Designing a nanobody against the ribonuclease P protein component

The target is the ribonuclease P protein component from a Bacteroidales bacterium, possibly one domain of it, and the binder is a nanobody.

Target, numbered straight along the chain: MDFGFPKHEKVCFKKDIDALLESGDVVFRYPLRVLYRNNTGSECHRALFTVPKKSFKRAVVRNLLKRRMREAYRHLKHLLGGEPFCDLMFIYVAKEIKDYGSIFSKMGEILVKIAGSGTKGNDLPAADAAEVL

Starting nanobody, numbered the same way: EVQLVESGGGQVETGGSLRLSCQASGSTSSISAYAWFRQRPGKEREFVATIAPETGEPTYGSSVKGRFTISRDNAKSTVYLQMNSLKPEDTAVYYCYAKAKRFQSWGQGTQVTVSS

Predicted complex (target, then binder):
């Protein structure tokens, strides 16, 4: 089935990118750092994917890593649910090329963490609750 | 508010099968996404499977693809994880996750132990 990532779900205006850089909240799960802002006034979640040029000089490598992040996002973004709609900037921070499976797994954890911010409900029952045994 | 209760965990030999169930209760009509995660002893939790809300299309983590099947029964507000060809590395606590508009919920977890 089609897991689309259409243009209106992309962060493209400089003001929105600047807001993410200046005031975005952060979730980090190596190899990904994600900046996000909730309650953007948009009618959908929007995403941007970046790979630093200083980490990977060759554009073909940067585009490969961006494509892996976008593909994982396309398949997992429904984990964000509905409101609050947010803007997200995914930053690839590793110096080595990670495979799709590892990026995919970390994306799932990140999206669930972001979905929990600003929402009600319980958190994952902690592994730290295992000390009660 | 939504509460999730997992069941179906237990001990099984390598190569065996188990079926996990996750029953949602409360304001279940607002649920738009279900997922399964697991946490192996001493490891970070990891993604296992999710089911797309609009299409019913499943997505799996690479370590379980081809062996596990996620499904849902909206009338019963229940999501399932069929686990076949189980391996010792599948030993973990399995957690159900649900997302609604401004609410998320995790189940308490169910232990799966795969013995060699």
């Amino acid at each position: 089935m089609d897991f689309g990532f259409p243009k209106h779900e992309k962060v493209c205006f400089k003001k929105d990118i600047d807001a993410l850089l200046e005031s975005g909240d952060v979730v980090f799960r190596y190899p990904l750092r994600v900046l996000y802002r909730n309650n953007t006034g948009s009618e959908c979640h929007r995403a941007l994917f970046t790979v630093p040029k200083k980490s990977f000089k060759r554009a073909v490598v940067r585009n490969l890593l961006k494509r892996r992040m976008r593909e994982a996002y396309r398949h997992l973004k429904h984990l964000l649910g509905g409101e609050p709609f947010c803007d997200l900037m995914f930053i690839y921070v590793a110096k080595e090329i990670k495979d799709y499976g590892s990026i995919f797994s970390k994306m799932g954890e990140i999206l669930v963490k972001i979905a929990g911010s600003g929402t009600k409900g319980n958190d994952l029952p902690a592994a730290d609750a295992a000390e009660v045994l | 508010e939504v509460q999730l209760v997992e069941s179906g965990g237990g001990q099984v030999e390598t190569g065996g099968s188990l079926r996990l169930s996750c029953q949602a209760s409360g304001s279940t009509s607002s649920i738009s996404a279900y997922a399964w995660f697991r946490q192996r002893p001493g490891k970070e939790r990891e993604f296992v499977a999710t089911i797309a809300p609009e299409t019913g299309e499943p997505t799996y983590g690479s370590s379980v693809k081809g062996r596990f099947t996620i499904s849902r029964d909206n009338a019963k507000s229940t999501v399932y994880l069929q686990m076949n060809s189980l391996k010792p590395e599948d030993t973990a606590v399995y957690y159900c996750y649900a997302k609604a508009k401004r609410f998320q919920s995790w189940g308490q977890g169910t232990q799966v132990t795969v013995s060699s």

All the structures and binding outcomes described here come from computation; none has been measured.

1. The first design carries S32→H + Y97→L + R102→S + S105→P, and its predicted affinity is much lower than that of the starting nanobody. In the start, Y97 packs on the target's L79 and V112, R102 pairs through its backbone with K120, S105 hydrogen-bonds to N122, and S32 only grazes G81. The model finds no reliable placement for the new design, so there are no new contacts to compare. One possible factor is the proline, which stiffens a CDR3 loop that has to follow the target closely. The starting nanobody remains the working design.

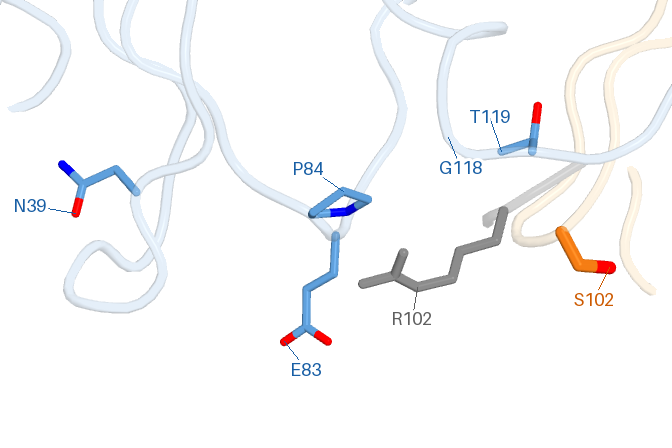
R102→S in close-up, with the old side chain gray, the new one orange and target residues including E83 and T119 blue. In every panel, a dashed line is a polar contact in that particular model; the text goes by what most predictions agree on, which may be fewer bonds.

2. Next come A33→N + E57→M + Y97→V + K99→Y, a set computed to be strongly unfavorable. The working design has A33 against H78, E57 against F3, Y97 against L79 and V112, and K99 lying along L80 and A115. None of these contacts can be followed into the new design, whose position on the target is uncertain. Asparagine is larger and more polar than the alanine it replaces beside H78, which may contribute. The working design is unchanged.

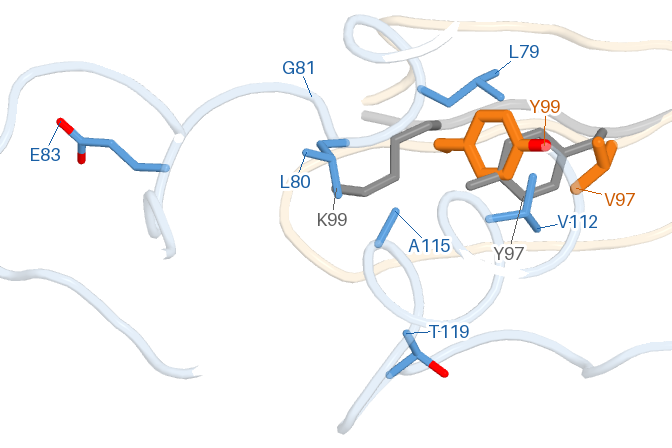
K99→Y and Y97→V in close-up, with target residues including L79, L80, V112 and A115.

3. T50→A + Y97→V + F103→V is predicted to weaken binding greatly. T50, in CDR2, both hydrogen-bonds to H78 and packs on it, while F103 rests on G121 and Y97 on L79 and V112. The model cannot settle on a pose for the variant. Alanine has no side-chain group that can hydrogen-bond to H78, a likely part of the loss, though the three mutations are not separated. The working design stands.

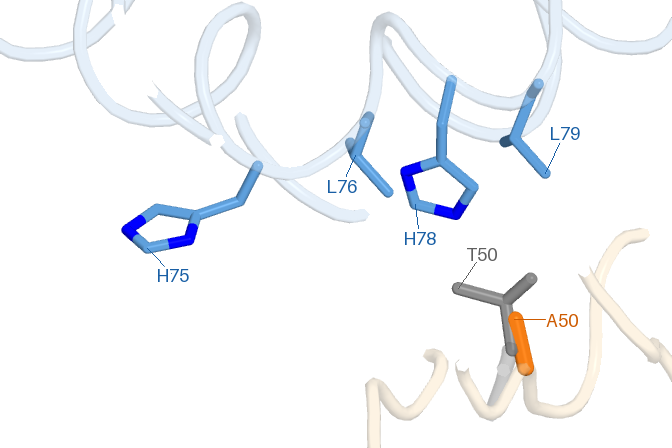
T50→A in close-up, with the target's H75, L76, H78 and L79.

4. The fourth design combines A33→R + T50→D + T55→S + R102→N and is strongly disfavored by the calculation. Two of its mutations sit at H78, where A33 packs and T50 packs and hydrogen-bonds; T55 touches M1, and R102 pairs through its backbone with K120. Again no dependable pose emerges. A long, charged arginine is a poor substitute for a small alanine against H78, which may be one reason. Nothing is carried forward.

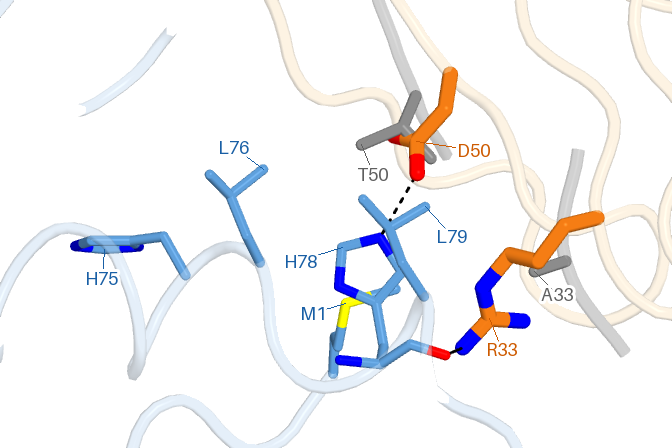
T50→D and A33→R in close-up, with target residues including M1, H78 and L79.

5. With K99→Y + F103→P, predicted affinity is lower, though this time the pose can be read. Y99 keeps L80, adds G81 and hydrogen-bonds to the backbone of E83, but gives up A115. P103 loses the contact F103 had with G121, while the unchanged Y97 gains a hydrogen bond to the backbone of L79. The added hydrogen bonds evidently do not compensate; perhaps lysine's long, flexible chain suits L80 and A115 better than a rigid ring. The working design is kept.

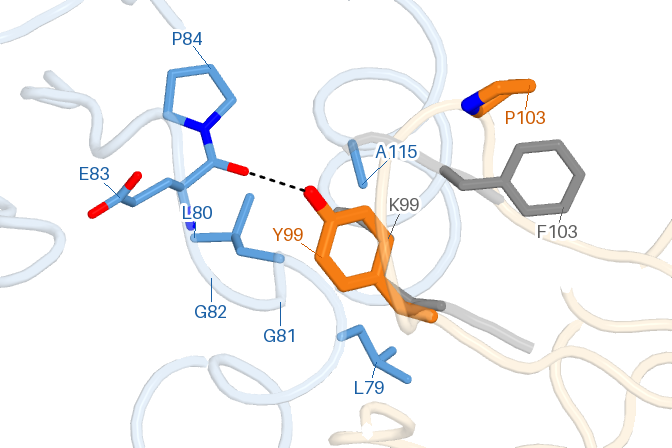
K99→Y and F103→P in close-up, with target residues including L80, G81, E83 and A115.

6. A33→V + P53→Q + K99→V + Q104→S is predicted to destabilize the complex severely. The residues replaced include two that pack on H78 (A33 and P53), K99 on L80 and A115, and Q104, which packs on G116, hydrogen-bonds to its backbone and pairs through its own backbone with K120. The variant has no trustworthy pose. Valine is much shorter than lysine and may not cover the same surface at 99, but the combination hides each mutation's share. The working design does not change.

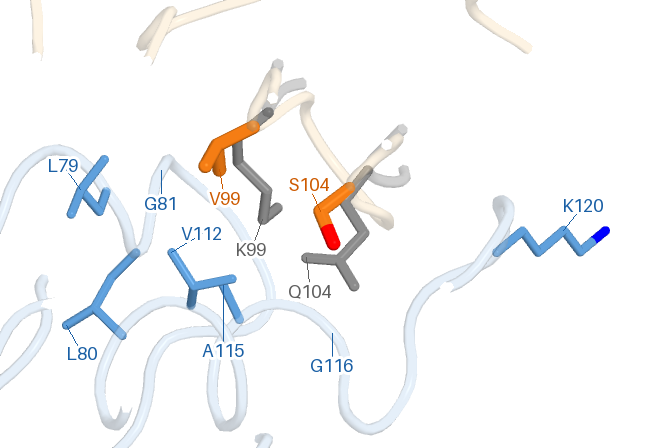
K99→V and Q104→S in close-up, the variant laid onto the earlier design's pose, with target residues including L80, A115, G116 and K120.

7. I51→M + R102→N + Q104→E is computed to be unfavorable. Much of the interface survives: M51 grazes H78 as I51 did, and positions 102 and 104 both keep their backbone pairing with K120. What disappears is the side-chain hydrogen bond from Q104 to the backbone of G116, although E104 still packs there. Glutamate brings a negative charge that gains no new contact, a plausible cost. The working design stays as it was.

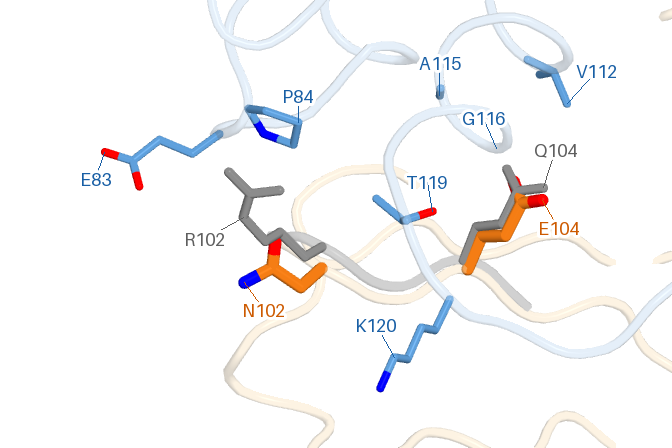
Q104→E and R102→N in close-up, with target residues including G116, T119 and K120.

8. S32→R + T59→G + S105→V is predicted to strengthen binding, and all three mutations enter the working design. The direct contacts do not advertise this: R32 finds no lasting partner, G59 gives up most of T59's packing on F104, and V105 loses the hydrogen bond to N122. Packing by K101 on E83 and by Q104 on G116 also goes. In return, F47 packs on G108 and its backbone hydrogen-bonds to E109, while the backbone of S62 bonds to the target's S105. Glycine removes bulk beside F104, which may let this framework face settle closer.

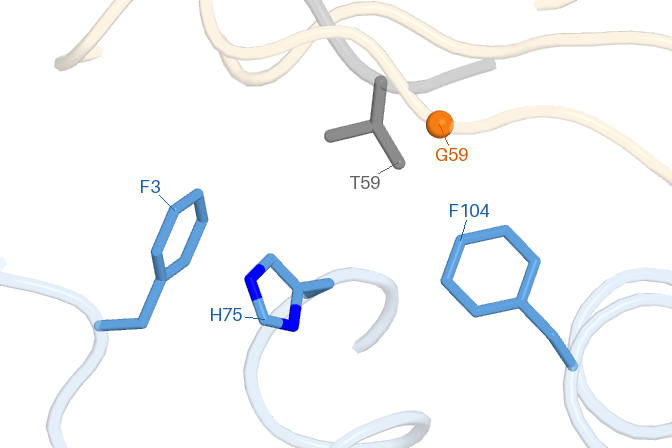
T59→G in close-up, with the target's F3, H75 and F104.

9. F103→G + Q104→V is favored by the calculation, and both mutations are carried forward. By now F103 only brushes T119 and K120, and G103 makes no steady contact at all. Q104 gives up its hydrogen bond to the backbone of G116 and its backbone pairing with K120; V104 instead packs on A115 and G116. A compact, nonpolar side chain plausibly suits that small, nonpolar surface, though the glycine may also matter.

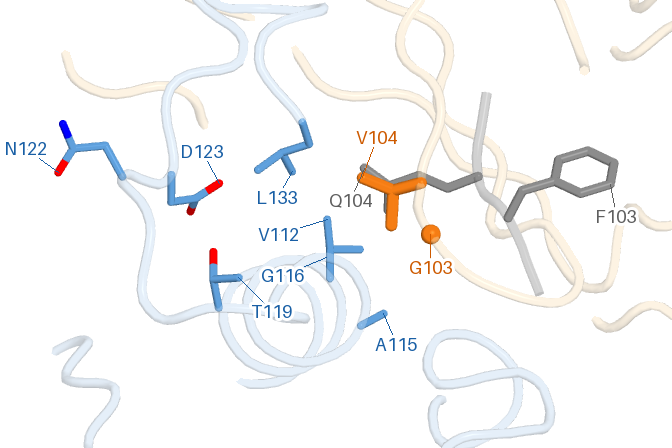
Q104→V and F103→G in close-up, with target residues including A115, G116, T119 and N122.

10. For A35→L + I51→L + A52→G, predicted affinity is far lower. All three original residues have only light contact with the target, A35 with L79 and the other two with H78. Even so, the variant has no confident placement. Leucine is much bulkier than alanine, so crowding at position 35 is a reasonable suspicion. The working design is retained.

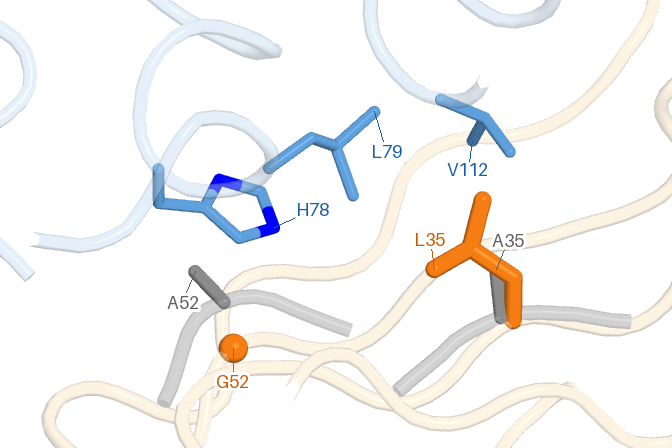
A35→L and A52→G in close-up, with the target's H78, L79 and V112.

11. I51→L + P53→E + E54→Q + K99→Y is predicted to weaken binding greatly, and the nanobody sits differently on the target. L51 and E53 lose touch with H78, and position 54 has no steady contact before or after. Y99 leaves L80 and A115 for L79, G108 and V112. An aromatic ring is drawn to nonpolar surface, which may help pull the binder out of place. None of the four mutations is kept.

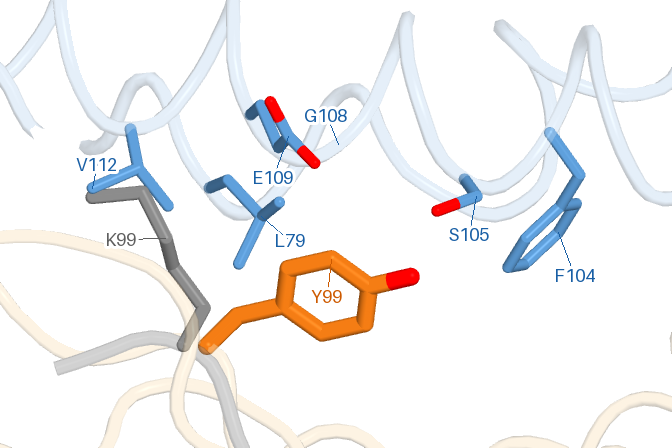
K99→Y in close-up, the old binder laid onto the new pose, with target residues including L79, G108 and V112.

12. A52→S + E57→D leaves predicted affinity about the same, so the working design is not replaced. S52 brushes H78 just as A52 does. D57, one carbon shorter than glutamate, loses the packing on F3. Meanwhile F47 gains L76, and the backbones of V104 and W106 hydrogen-bond to N122. These gains may simply offset the loss at F3.

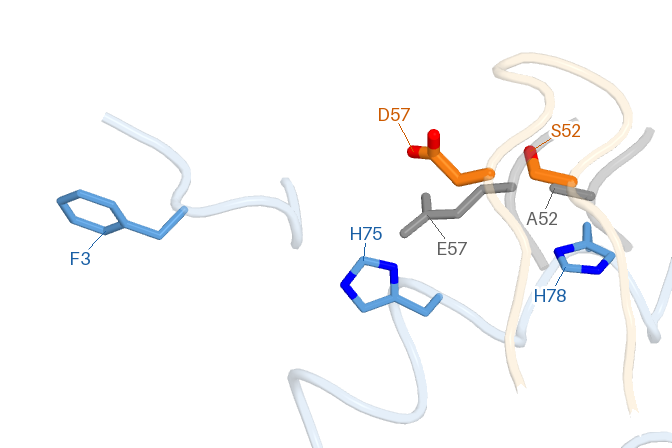
E57→D and A52→S in close-up, with the target's F3, H75 and H78.

13. A52→N + Y97→L + V104→L also comes out level with the working design, which is kept. N52 packs on H78, where A52 only grazes it; L97 holds on to V112; and L104 keeps A115 and G116 while adding V112. The replacements at 97 and 104 remain nonpolar on a nonpolar surface, which fits the small effect, though the extra contacts bring no predicted gain.

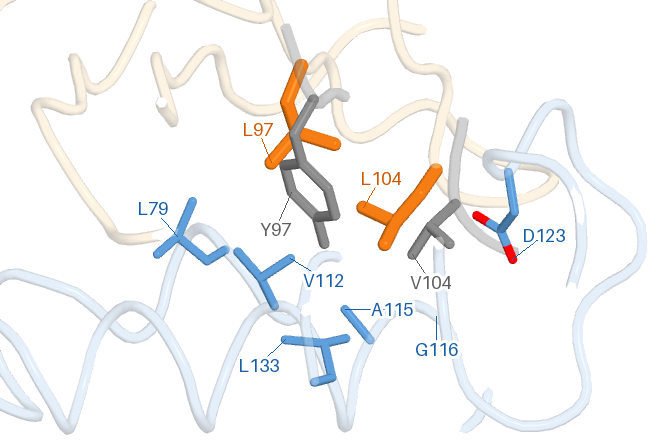
V104→L and Y97→L in close-up, with target residues including V112, A115 and G116.

14. R32→Y + A33→K + E54→Y is strongly disfavored by the calculation. In the working design R32 lightly touches H78 and G81, A33 packs on H78 and L79, and E54 has no steady contact. The variant's pose cannot be trusted. Lysine puts length and charge where a small alanine lies against H78 and L79, the likeliest problem among the three. The working design holds.

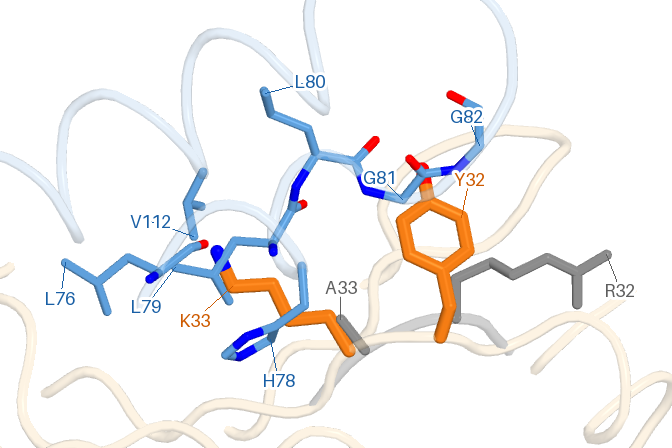
A33→K and R32→Y in close-up, the variant laid onto the earlier design's pose, with target residues including H78, L79 and G81.

15. K99→F + V104→I is predicted to destabilize the complex severely, and the binder again adopts a different pose. F99 buries itself among L76, L79, F104, G108 and V112, leaving L80 and A115. I104 ends up on E109, away from A115 and G116. The large aromatic side chain may favor this other arrangement, whose many nonpolar contacts do not translate into better predicted binding. Neither mutation is adopted.

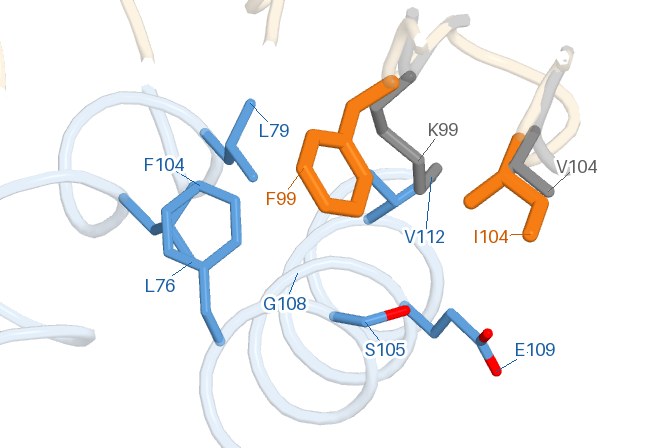
K99→F and V104→I in close-up, the old binder laid onto the new pose, with target residues including L79, F104, G108 and V112.

16. A52→N + Y97→M + K101→R + R102→S is predicted to stabilize the complex, and all four mutations join the working design. The pose shifts somewhat. N52 packs on H78, M97 stays on V112, and R101 loses K101's light touch on G82 and E83. At 102, where arginine only brushed E83, the serine's backbone now hydrogen-bonds to T119 and pairs with K120 and G121. A smaller side chain there may let the loop come closer, but the four mutations are not separated.

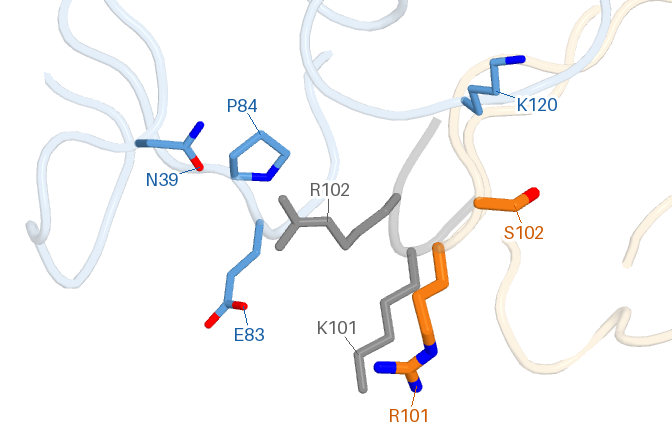
R102→S and K101→R in close-up, with the target's N39, E83, P84 and K120.

This last design is the best overall, with predicted affinity far higher than the starting nanobody's: EVQLVESGGGQVETGGSLRLSCQASGSTSSIRAYAWFRQRPGKEREFVATINPETGEPGYGSSVKGRFTISRDNAKSTVYLQMNSLKPEDTAVYYCMAKARSGVVWGQGTQVTVSS

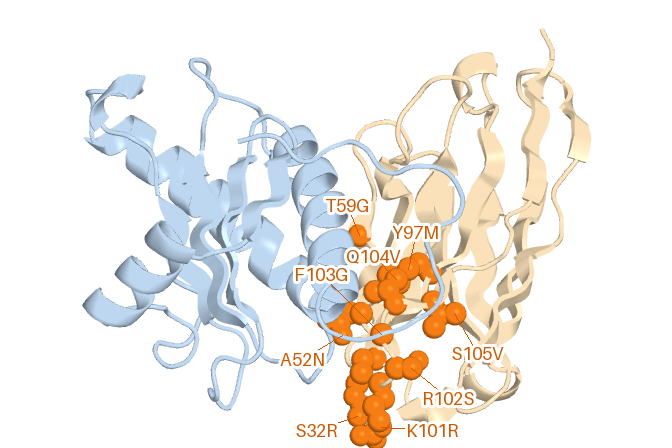
The whole final complex, target pale blue and binder pale orange, with the side chains that differ from the start as orange spheres.

What the predictions favor is a binder that fits closely around H78, L79 and L80, follows the helix through V112, A115 and G116, and runs its CDR3 backbone along T119 to N122. At H78, they favor a small alanine at 33 and a threonine at 50 that can hydrogen-bond; every larger residue tried at 33, and both alanine and aspartate at 50, appear in much weaker designs, though always with other mutations. Asparagine at 52 adds packing on H78 and is tolerated or better.

Position 97 wants a nonpolar side chain against V112, with leucine tolerated and methionine part of the best design. Lysine at 99 is worth keeping over L80 and A115: tyrosine, phenylalanine and valine all occur in weaker designs, and both aromatics can accompany a changed pose. At 104, valine suits A115 and G116 and leucine is tolerated, while glutamate and serine appear only in weaker designs. Small residues at 102 and 103 are compatible with close backbone pairing, although serine at 102 also appears in a failed combination.

On the framework side, F47 against F104 and G108 and W106 against V112 and L124 deserve to be preserved, with glycine at 59 acceptable nearby. The things to avoid are bulk or charge at 33, aromatics at 99 and negative charge at 104; proline at 103 or 105 and leucine at 35 are also suspect, but none of these was tested alone.